# Side-chain changes in an antibody Fv designed against a flagellin

The target was a sequence from Erythrobacteraceae annotated as flagellin, possibly a single domain of the protein. The site was a largely helical surface bearing several arginines, together with a segment near the N-terminus.

Target sequence: MMPLSQEAASAYRRVDLDARIEASSGEELTRICLEKAVDALGQALAAIEQRPGLVPQEPLSRAHGVVLWLARSVSADNPLSGPLTQFYGGIAATIARNLTRSSPLDLARARGDLKDLLDAARAG

Starting design: VH: QVQLVQSGAEVKKPGASVKVSCKAFGYTFTDFVIHWVRQAPGQGLEWVGWIDPESGETNYAQKFQGRVTMTRDTSISTAYMELSRLRSDDTAVYYCARQSYYFPIFFIWGQGTMVTVSS VL: DIQMTQSPSSVSASVGDRVTIACRASESVSIDLNWYQQRPGKAPQLLIYAARFLNSGVPSRFSGSGSGTDFTLTINSLQPEDFATYYCQQTKSLPLTFGGGTKLEIK

The two are predicted to dock like this:
């Protein structure tokens, strides 16, 4: 997997994410970000299970930001850059739709798709 | 329902101060940075600054440094922007906006507060 | 500070038209570029973030493109509700800066 870019932060809370980026290699960084997105979606799903109809703003917005960061960080030199950008973009769009009205099915599907990518990255 | 509700319109004289409030509903107030943006009548949007409600940390556009103070009261989920030494060109609608968790993408805006500065 | 220049400043168009609005940054902002729609008397509303991602509920006739310094918002098959003012915003660095706006009016 190609190393992720360490572009400058554009917002307040991006500093925390950038600190973790600086501590990690490119391939390990991608794995960490995928794990964080999967975990955040899991936290959102657990919150919805406890309170059906809840829109868990913090874990959803956190997952969205990590996936958006992944989408923008795919190297143009990566031969899979088109498919990966489209994949991350689709996941980000799904999460964003759930910031106003949650759909546990949509979120579980998004989480599973990210998990599948994470599992594939580890096997390769 | 996630929303930001701002205080009502203000009319002030030059040299006075104004303090605009922005109350958050439907989410944990301390989890997201609040930005302030203003718009003079018939003009575009101008960023004023941000506050992190958790820490109270702020960042102001250089143009407003020394005249603006952003604060919050976490017990009532409310952010404040105070602008001092008002002049007529401070007449504007002042908006609060909540960014996404990591990026200054303003998914949620307050309704705006008109501040009119006139003699 | 990164200056954002929008063009045109206004455009008259008919329902069904295709409209393109340009936004240029004084230095690269990568894809850190948002688009907002503002109807008269209302707060701005997010249309597009990170140059090309549509906000929830935004019709597919809206699209964004570009990276670096040159960005475009396109509205295909203009509808009556699209007559508003549009702003770009860079989020690469502080201070956050907006374009001057493009007012879209009914012909």
């Amino acid at each position: 997997m190609m190393p992720l870019s360490q572009e400058a932060a554009s917002a307040y809370r991006r500093v925390d994410l950038d600190a973790r980026i600086e501590a990690s290699s490119g391939e390990e960084l991608t794995r960490i970000c995928l794990e964080k997105a999967v975990d955040a979606l899991g936290q959102a799903l657990a919150a919805i299970e406890q309170r059906p109809g809840l829109v868990p703003q913090e874990p959803l917005s956190r997952a969205h930001g990590v996936v958006l960061w992944l989408a923008r960080s795919v190297s143009a030199d990566n031969p899979l850059s088109g498919p990966l950008t489209q994949f991350y973009g689709g996941i980000a769009a799904t999460i964003a739709r759930n910031l106003t009205r949650s759909s546990p099915l949509d979120l579980a599907r998004a989480r599973g798709d990210l998990k599948d990518l994470l599992d594939a990255a580890r096997a390769g | 329902q996630v929303q930001l509700v701002q205080s009502g319109a203000e009319v002030k004289k030059p040299g006075a101060s104004v303090k605009v409030s922005c109350k958050a509903f439907g989410y944990t107030f301390t989890d997201f940075v609040i930005h302030w943006v203003r718009q003079a009548p018939g003009q575009g949007l101008e960023w004023v600054g941000w506050i992190d409600p958790e820490s109270g940390e702020t960042n102001y556009a250089q143009k407003f440094q020394g005249r603006v103070t952003m604060t919050r009261d976490t017990s009532i989920s409310t952010a404040y922007m105070e602008l001092s030494r008002l002049r007529s060109d401070d007449t504007a609608v002042y908006y609060c906006a909540r960014q996404s968790y990591y990026f200054p993408i303003f998914f949620i805006w307050g309704q705006g507060t008109m501040v009119t500065v006139s003699s | 500070d990164i200056q954002m220049t929008q063009s045109p400043s206004s455009v008259s168009a008919s329902v069904g038209d295709r409209v393109t609005i340009a936004c240029r940054a004084s230095e690269s902002v990568s894809i850190d570029l948002n688009w907002y729609q503002q109807r008269p008397g209302k707060a701005p509303q997010l249309l597009i973030y990170a140059a090309r991602f549509l906000n929830s509920g935004v019709p597919s006739r809206f699209s964004g493109s570009g990276s670096g310094t040159d960005f475009t918002l396109t509205i295909n098959s203009l509808q009556p509700e699209d007559f508003a003012t549009y702003y770009c915003q860079q989020t690469k660095s502080l201070p956050l800066t907006f374009g001057g706006g493009t007012k879209l009016e009914i012909k």

All complexes were modelled, and the binding outcomes were predicted from them rather than measured. Heavy- and light-chain residues carry the prefixes H: and L:, and target residues have none. Numbering is sequential along each chain. Each variant was made from and compared with the current lead, initially the starting design.

## 1. H:Pro104 to Glu

Carrying H:Pro104 to Glu, the binder was predicted to bind much like the current lead, which was retained. The CDR-H3 proline had no stable contact, whereas glutamate formed a salt bridge with Arg14. However, the binder shifted, and Arg13 lost its bonds to H:Thr30 and H:Asp52, which may have cancelled the gain.

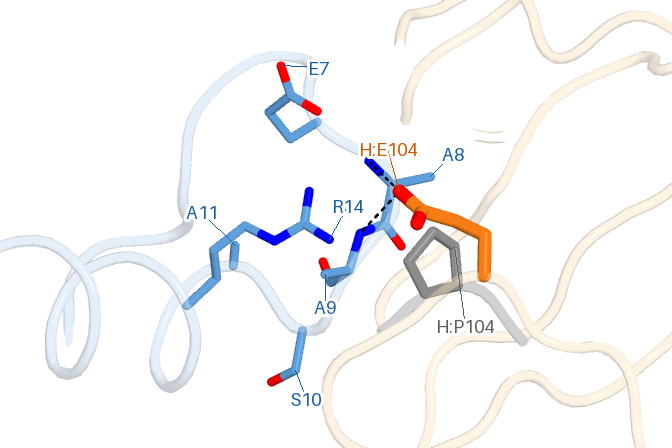
H:Pro104 to Glu near Ala11 and Arg14, with the old side chain gray, the new one orange and target residues blue. Here and below, any dashes link polar atoms that lie close in one sampled model; some don't hold up in repeat predictions, and the text doesn't count them.

## 2. H:Thr30 to Met and H:Phe32 to Tyr

The binder was altered by H:Thr30 to Met and H:Phe32 to Tyr, and its predicted grip loosened greatly. In CDR-H1, the threonine had made a backbone hydrogen bond to Arg13, and the phenylalanine had rested against Gln57, Glu58 and Ser61. The variant could not be placed reliably, and neither change could be singled out.

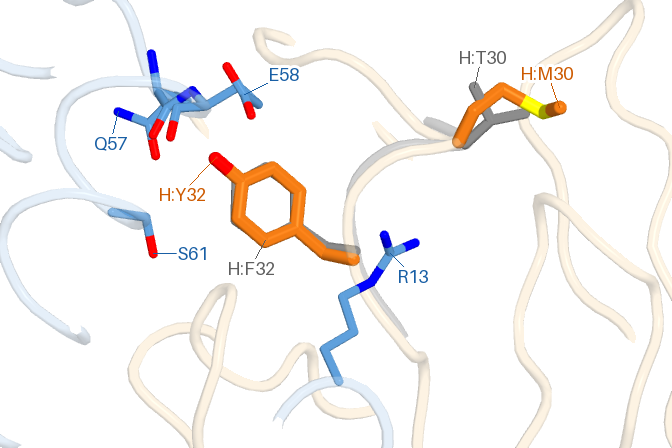
H:Thr30 to Met and H:Phe32 to Tyr, superposed on the earlier pose, with Arg13, Gln57, Glu58 and Ser61.

## 3. H:Gln99 to Pro and L:Tyr49 to Asn

According to the prediction, the variant with H:Gln99 to Pro and L:Tyr49 to Asn bound far worse. The glutamine had only grazed Ala11, Tyr12 and Arg13, while the framework tyrosine had hydrogen-bonded to His64 and lain against it and Leu68. No dependable pose emerged. Proline may have distorted CDR-H3, or asparagine may have been too small to replace the ring.

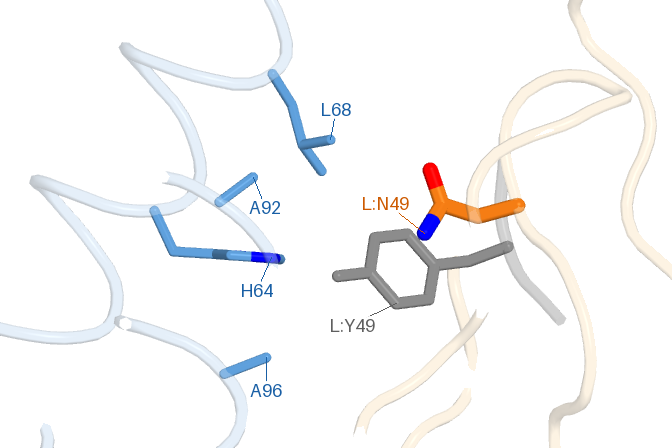
L:Tyr49 to Asn with His64, Leu68, Ala92 and Ala96.

## 4. H:Asp52 to Gln and L:Phe53 to His

The changes were H:Asp52 to Gln and L:Phe53 to His; the computed hold was far looser. The CDR-H2 aspartate had formed a salt bridge with Arg13, and the CDR-L2 phenylalanine had covered Leu68 and Gly89. The new pose was uncertain, but lost charge, poorer hydrophobic packing or both could have been responsible.

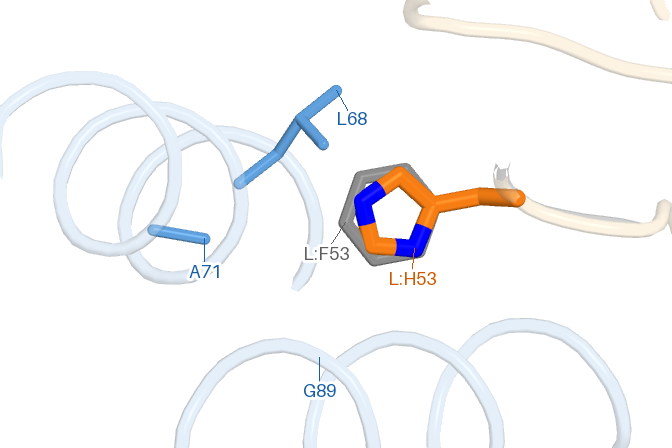
L:Phe53 to His, superposed on the earlier pose, with Leu68, Ala71 and Gly89.

## 5. H:Tyr101 to Lys

H:Tyr101 to Lys greatly weakened predicted binding. This CDR-H3 tyrosine had nestled among Arg13, Glu58, Ser61 and Arg62, with a backbone hydrogen bond to Ser61. The variant's contacts could not be assigned with confidence. Lysine presumably supplied less packing surface and brought a positive charge close to the arginines.

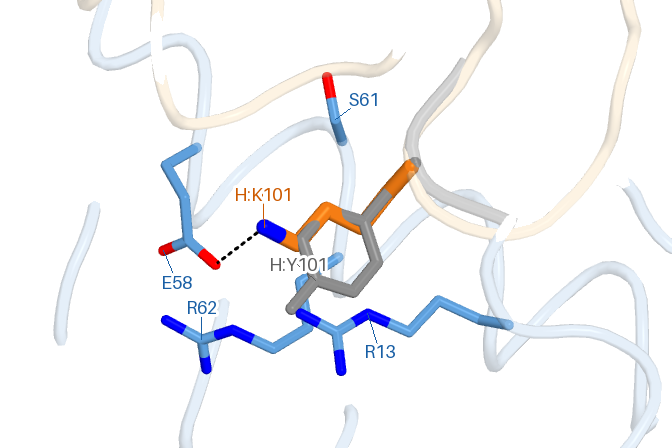
H:Tyr101 to Lys with Arg13, Glu58, Ser61 and Arg62.

## 6. H:Phe103 to Asp

Carrying H:Phe103 to Asp, the binder was predicted to bind better and became the current lead. The CDR-H3 phenylalanine had pressed against Arg14, Gly65, Leu68 and Trp69, whereas aspartate only brushed Gly65, Leu68 and Arg72. These sparser contacts did not explain the gain, although a small acidic group plausibly suited the nearby arginines better than a bulky ring.

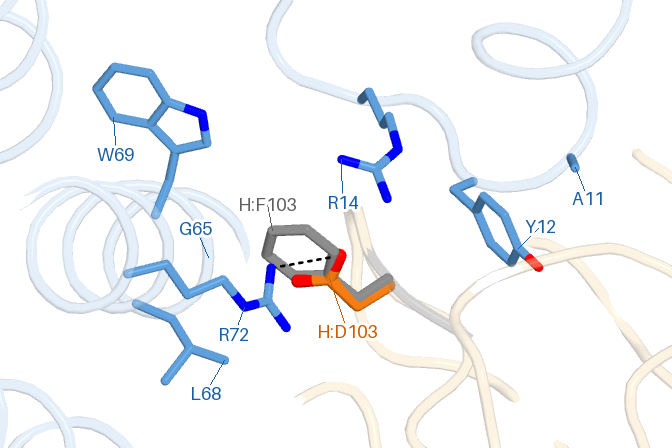
H:Phe103 to Asp with Arg14, Gly65, Leu68, Trp69 and Arg72.

## 7. H:Tyr102 to Phe

The binder was altered by H:Tyr102 to Phe, which loosened its modelled grip sharply. The CDR-H3 tyrosine had contacted Arg13, Arg14, Arg62 and Gly65. In a shifted pose, phenylalanine met Arg62, Gly65 and Val66 but no longer Arg13 or Arg14. The hydroxyl therefore appeared to help seat the ring in these polar surroundings.

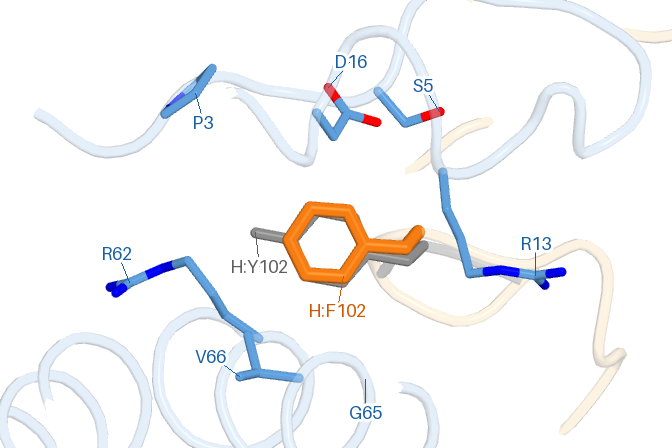
H:Tyr102 to Phe with Arg13, Asp16, Arg62, Gly65 and Val66.

## 8. H:Arg98 to Pro and L:Leu96 to Glu

In the prediction, the variant with H:Arg98 to Pro and L:Leu96 to Glu bound far worse. The arginine's hydrogen bond to Gln57 disappeared, and the binder adopted a different pose. In CDR-L3, neither leucine nor glutamate engaged the target consistently. Either change might also have disturbed the loops from within the Fv.

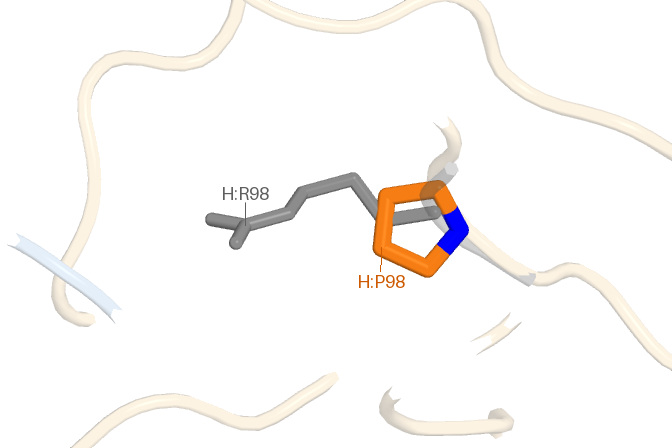
H:Arg98 to Pro, with the old binder superposed on the new pose and no target residue near enough to draw.

## 9. H:Tyr101 to His

The change was H:Tyr101 to His; the predicted hold was looser. Histidine preserved the packing against Glu58, Ser61 and Arg62 and the backbone bond to Ser61, and added a hydrogen bond to Glu58. The pose shifted, and H:Tyr102 reached Val66. The contacts thus did not account for the decline, though a smaller ring may have filled the site less well.

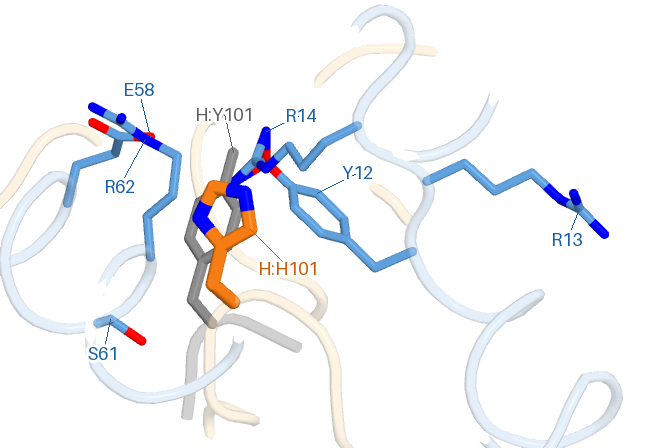
H:Tyr101 to His with Arg13, Glu58, Ser61 and Arg62.

## 10. L:Asp32 to Phe

L:Asp32 to Phe severely weakened computed binding. The CDR-L1 aspartate had formed a salt bridge with Arg72, which phenylalanine could not supply. No reliable pose was found, and the lost charge pairing or the added bulk was the likely cause.

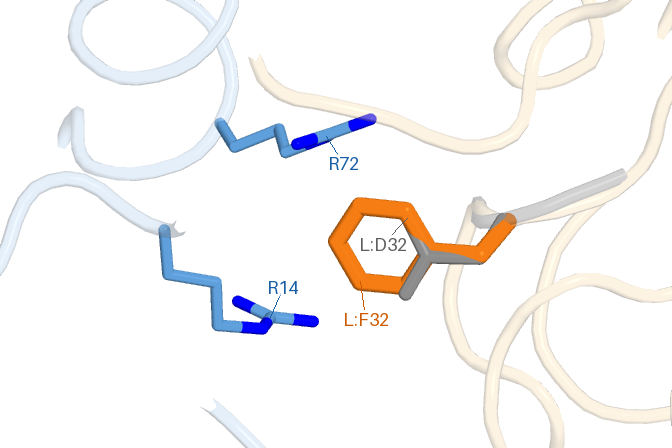
L:Asp32 to Phe, superposed on the earlier pose, with Arg14 and Arg72.

## 11. H:Thr30 to Glu and L:Ile31 to Leu

Carrying H:Thr30 to Glu and L:Ile31 to Leu, the binder was predicted to bind better and became the current lead. Glutamate gave up the threonine's backbone bond to Arg13 and made no lasting contact, while leucine lay against Arg72 as isoleucine had. Elsewhere, H:Gln99 gained a hydrogen bond to the Ala11 backbone, and H:Tyr102 gained contact with Val66. Subtle reseating or attraction to the basic site may have helped, but neither change was tested alone.

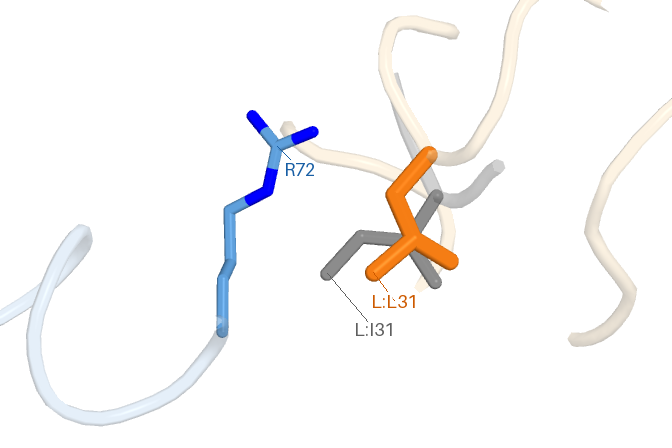
L:Ile31 to Leu beside Arg72.

## 12. H:Glu54 to Arg

The binder was altered by H:Glu54 to Arg, and its expected grip became far looser. Neither residue at this CDR-H2 position touched the target steadily, yet the bond from H:Gln99 to Ala11 was lost. Reversing the charge may have replaced long-range attraction to the site's arginines with repulsion.

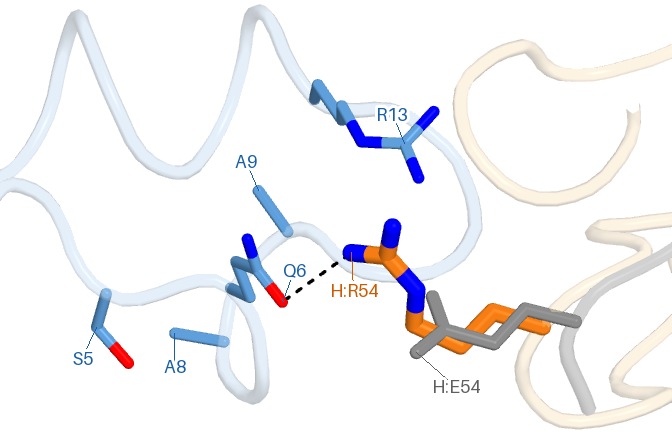
H:Glu54 to Arg with Ser5, Gln6, Ala8, Ala9 and Arg13.

## 13. H:Tyr101 to Glu and H:Tyr102 to Gln

As modelled, the variant with H:Tyr101 to Glu and H:Tyr102 to Gln bound far worse. Both tyrosines had held Arg13 through packing and backbone hydrogen bonds, and these vanished in a shifted pose. Glutamate retained Ser61 and Arg62 but sat near the like-charged Glu58. Glutamine left Arg62, Gly65 and Val66 for Val15, bonding to its backbone, while L:Ala50 picked up Arg72. These gains apparently could not offset the lost rings and probable repulsion.

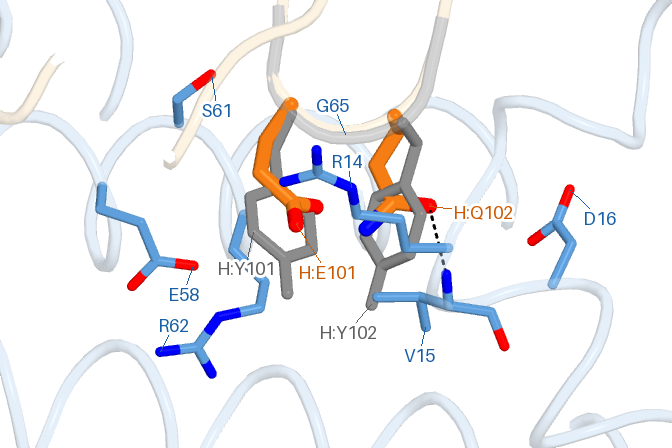
H:Tyr101 to Glu and H:Tyr102 to Gln with Val15, Glu58, Ser61, Arg62 and Gly65.

## 14. L:Phe53 to Ile

The change was L:Phe53 to Ile; the computed hold was much looser. In the current lead, the ring covered Leu68 and Ala71, whereas the variant had no trustworthy pose. Together with the earlier paired change to histidine, this suggested a preference for a broad, nonpolar ring.

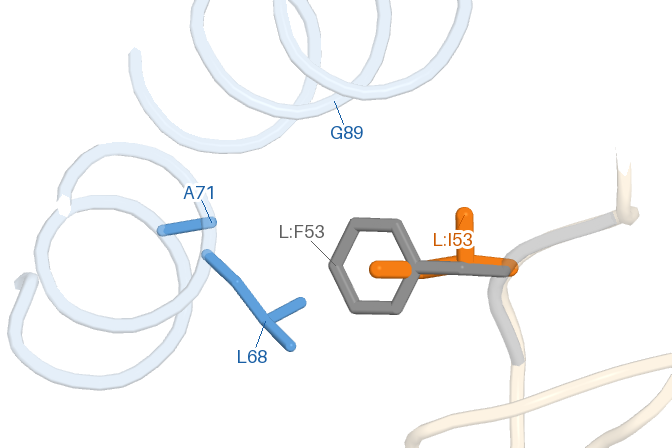
L:Phe53 to Ile, superposed on the earlier pose, with Leu68, Ala71 and Gly89.

## 15. H:Pro104 to Leu and L:Leu31 to Tyr

H:Pro104 to Leu with L:Leu31 to Tyr greatly weakened predicted binding. The proline had by then settled against Tyr12, and the CDR-L1 leucine rested on Arg72. The variant's placement was uncertain. A more flexible CDR-H3 or crowding by either larger side chain might have contributed.

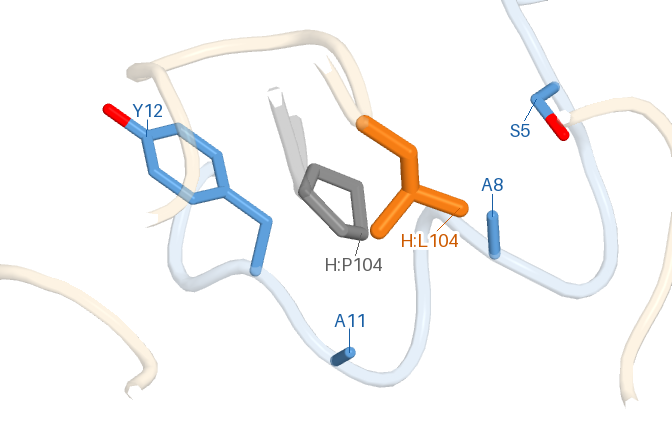
H:Pro104 to Leu with Ser5, Ala8, Ala11 and Tyr12.

## 16. H:Asp52 to Leu

Carrying H:Asp52 to Leu, the binder was predicted to bind far worse. Aspartate only skimmed Ser10 in the current lead, and leucine made no stable contact. The pose nevertheless shifted, and H:Gln99 lost its bond to Ala11. The aspartate probably acted indirectly, through charge or loop shape.

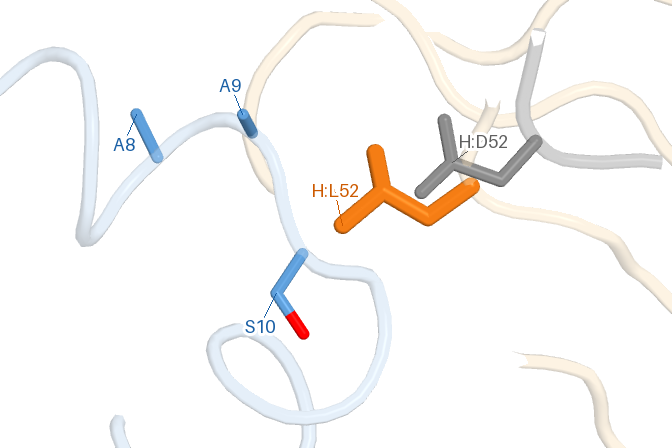
H:Asp52 to Leu with Ala8, Ala9 and Ser10.

## Highest-ranked design and predicted preferences

The variant from trial 11 ranked highest, with far better predicted binding than the starting design. It carried H:Phe103 to Asp, H:Thr30 to Glu and L:Ile31 to Leu. In its confidently modelled interface, both H:Asp103 and L:Asp32 formed salt bridges with Arg14.

Final design: VH: QVQLVQSGAEVKKPGASVKVSCKAFGYTFEDFVIHWVRQAPGQGLEWVGWIDPESGETNYAQKFQGRVTMTRDTSISTAYMELSRLRSDDTAVYYCARQSYYDPIFFIWGQGTMVTVSS VL: DIQMTQSPSSVSASVGDRVTIACRASESVSLDLNWYQQRPGKAPQLLIYAARFLNSGVPSRFSGSGSGTDFTLTINSLQPEDFATYYCQQTKSLPLTFGGGTKLEIK

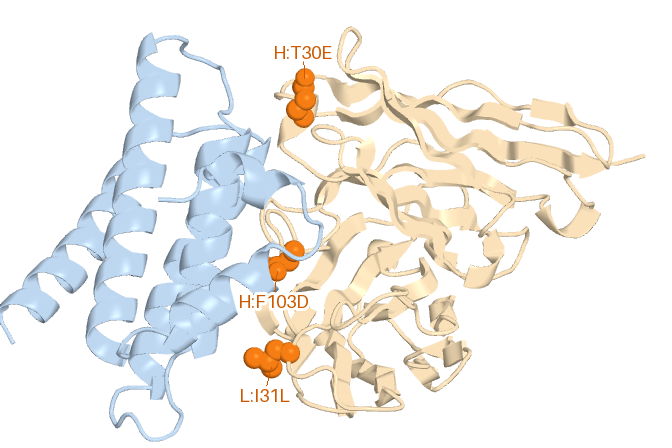
The whole final complex, with the target pale blue, the binder pale orange and side chains differing from the start as orange spheres.

The predictions favored aromatic packing supported by acidic residues. Tyrosine was preferred at H:101 and H:102, spanning Arg13 and the helix from Glu58 to Val66, and phenylalanine at L:53, over Leu68 and Ala71. Aspartate was preferred to phenylalanine at H:103 and L:32, near Arg14 and Arg72, and acids at H:52 and H:54 were favored despite little direct contact. H:Phe32, H:Arg98 and L:Tyr49 also carried the interface, though they were changed only in pairs. The predictions argued against adding positive charge, placing an acid beside Glu58, exchanging the aspartates for hydrophobic residues, or trimming the preferred rings, even by the hydroxyl of H:Tyr102.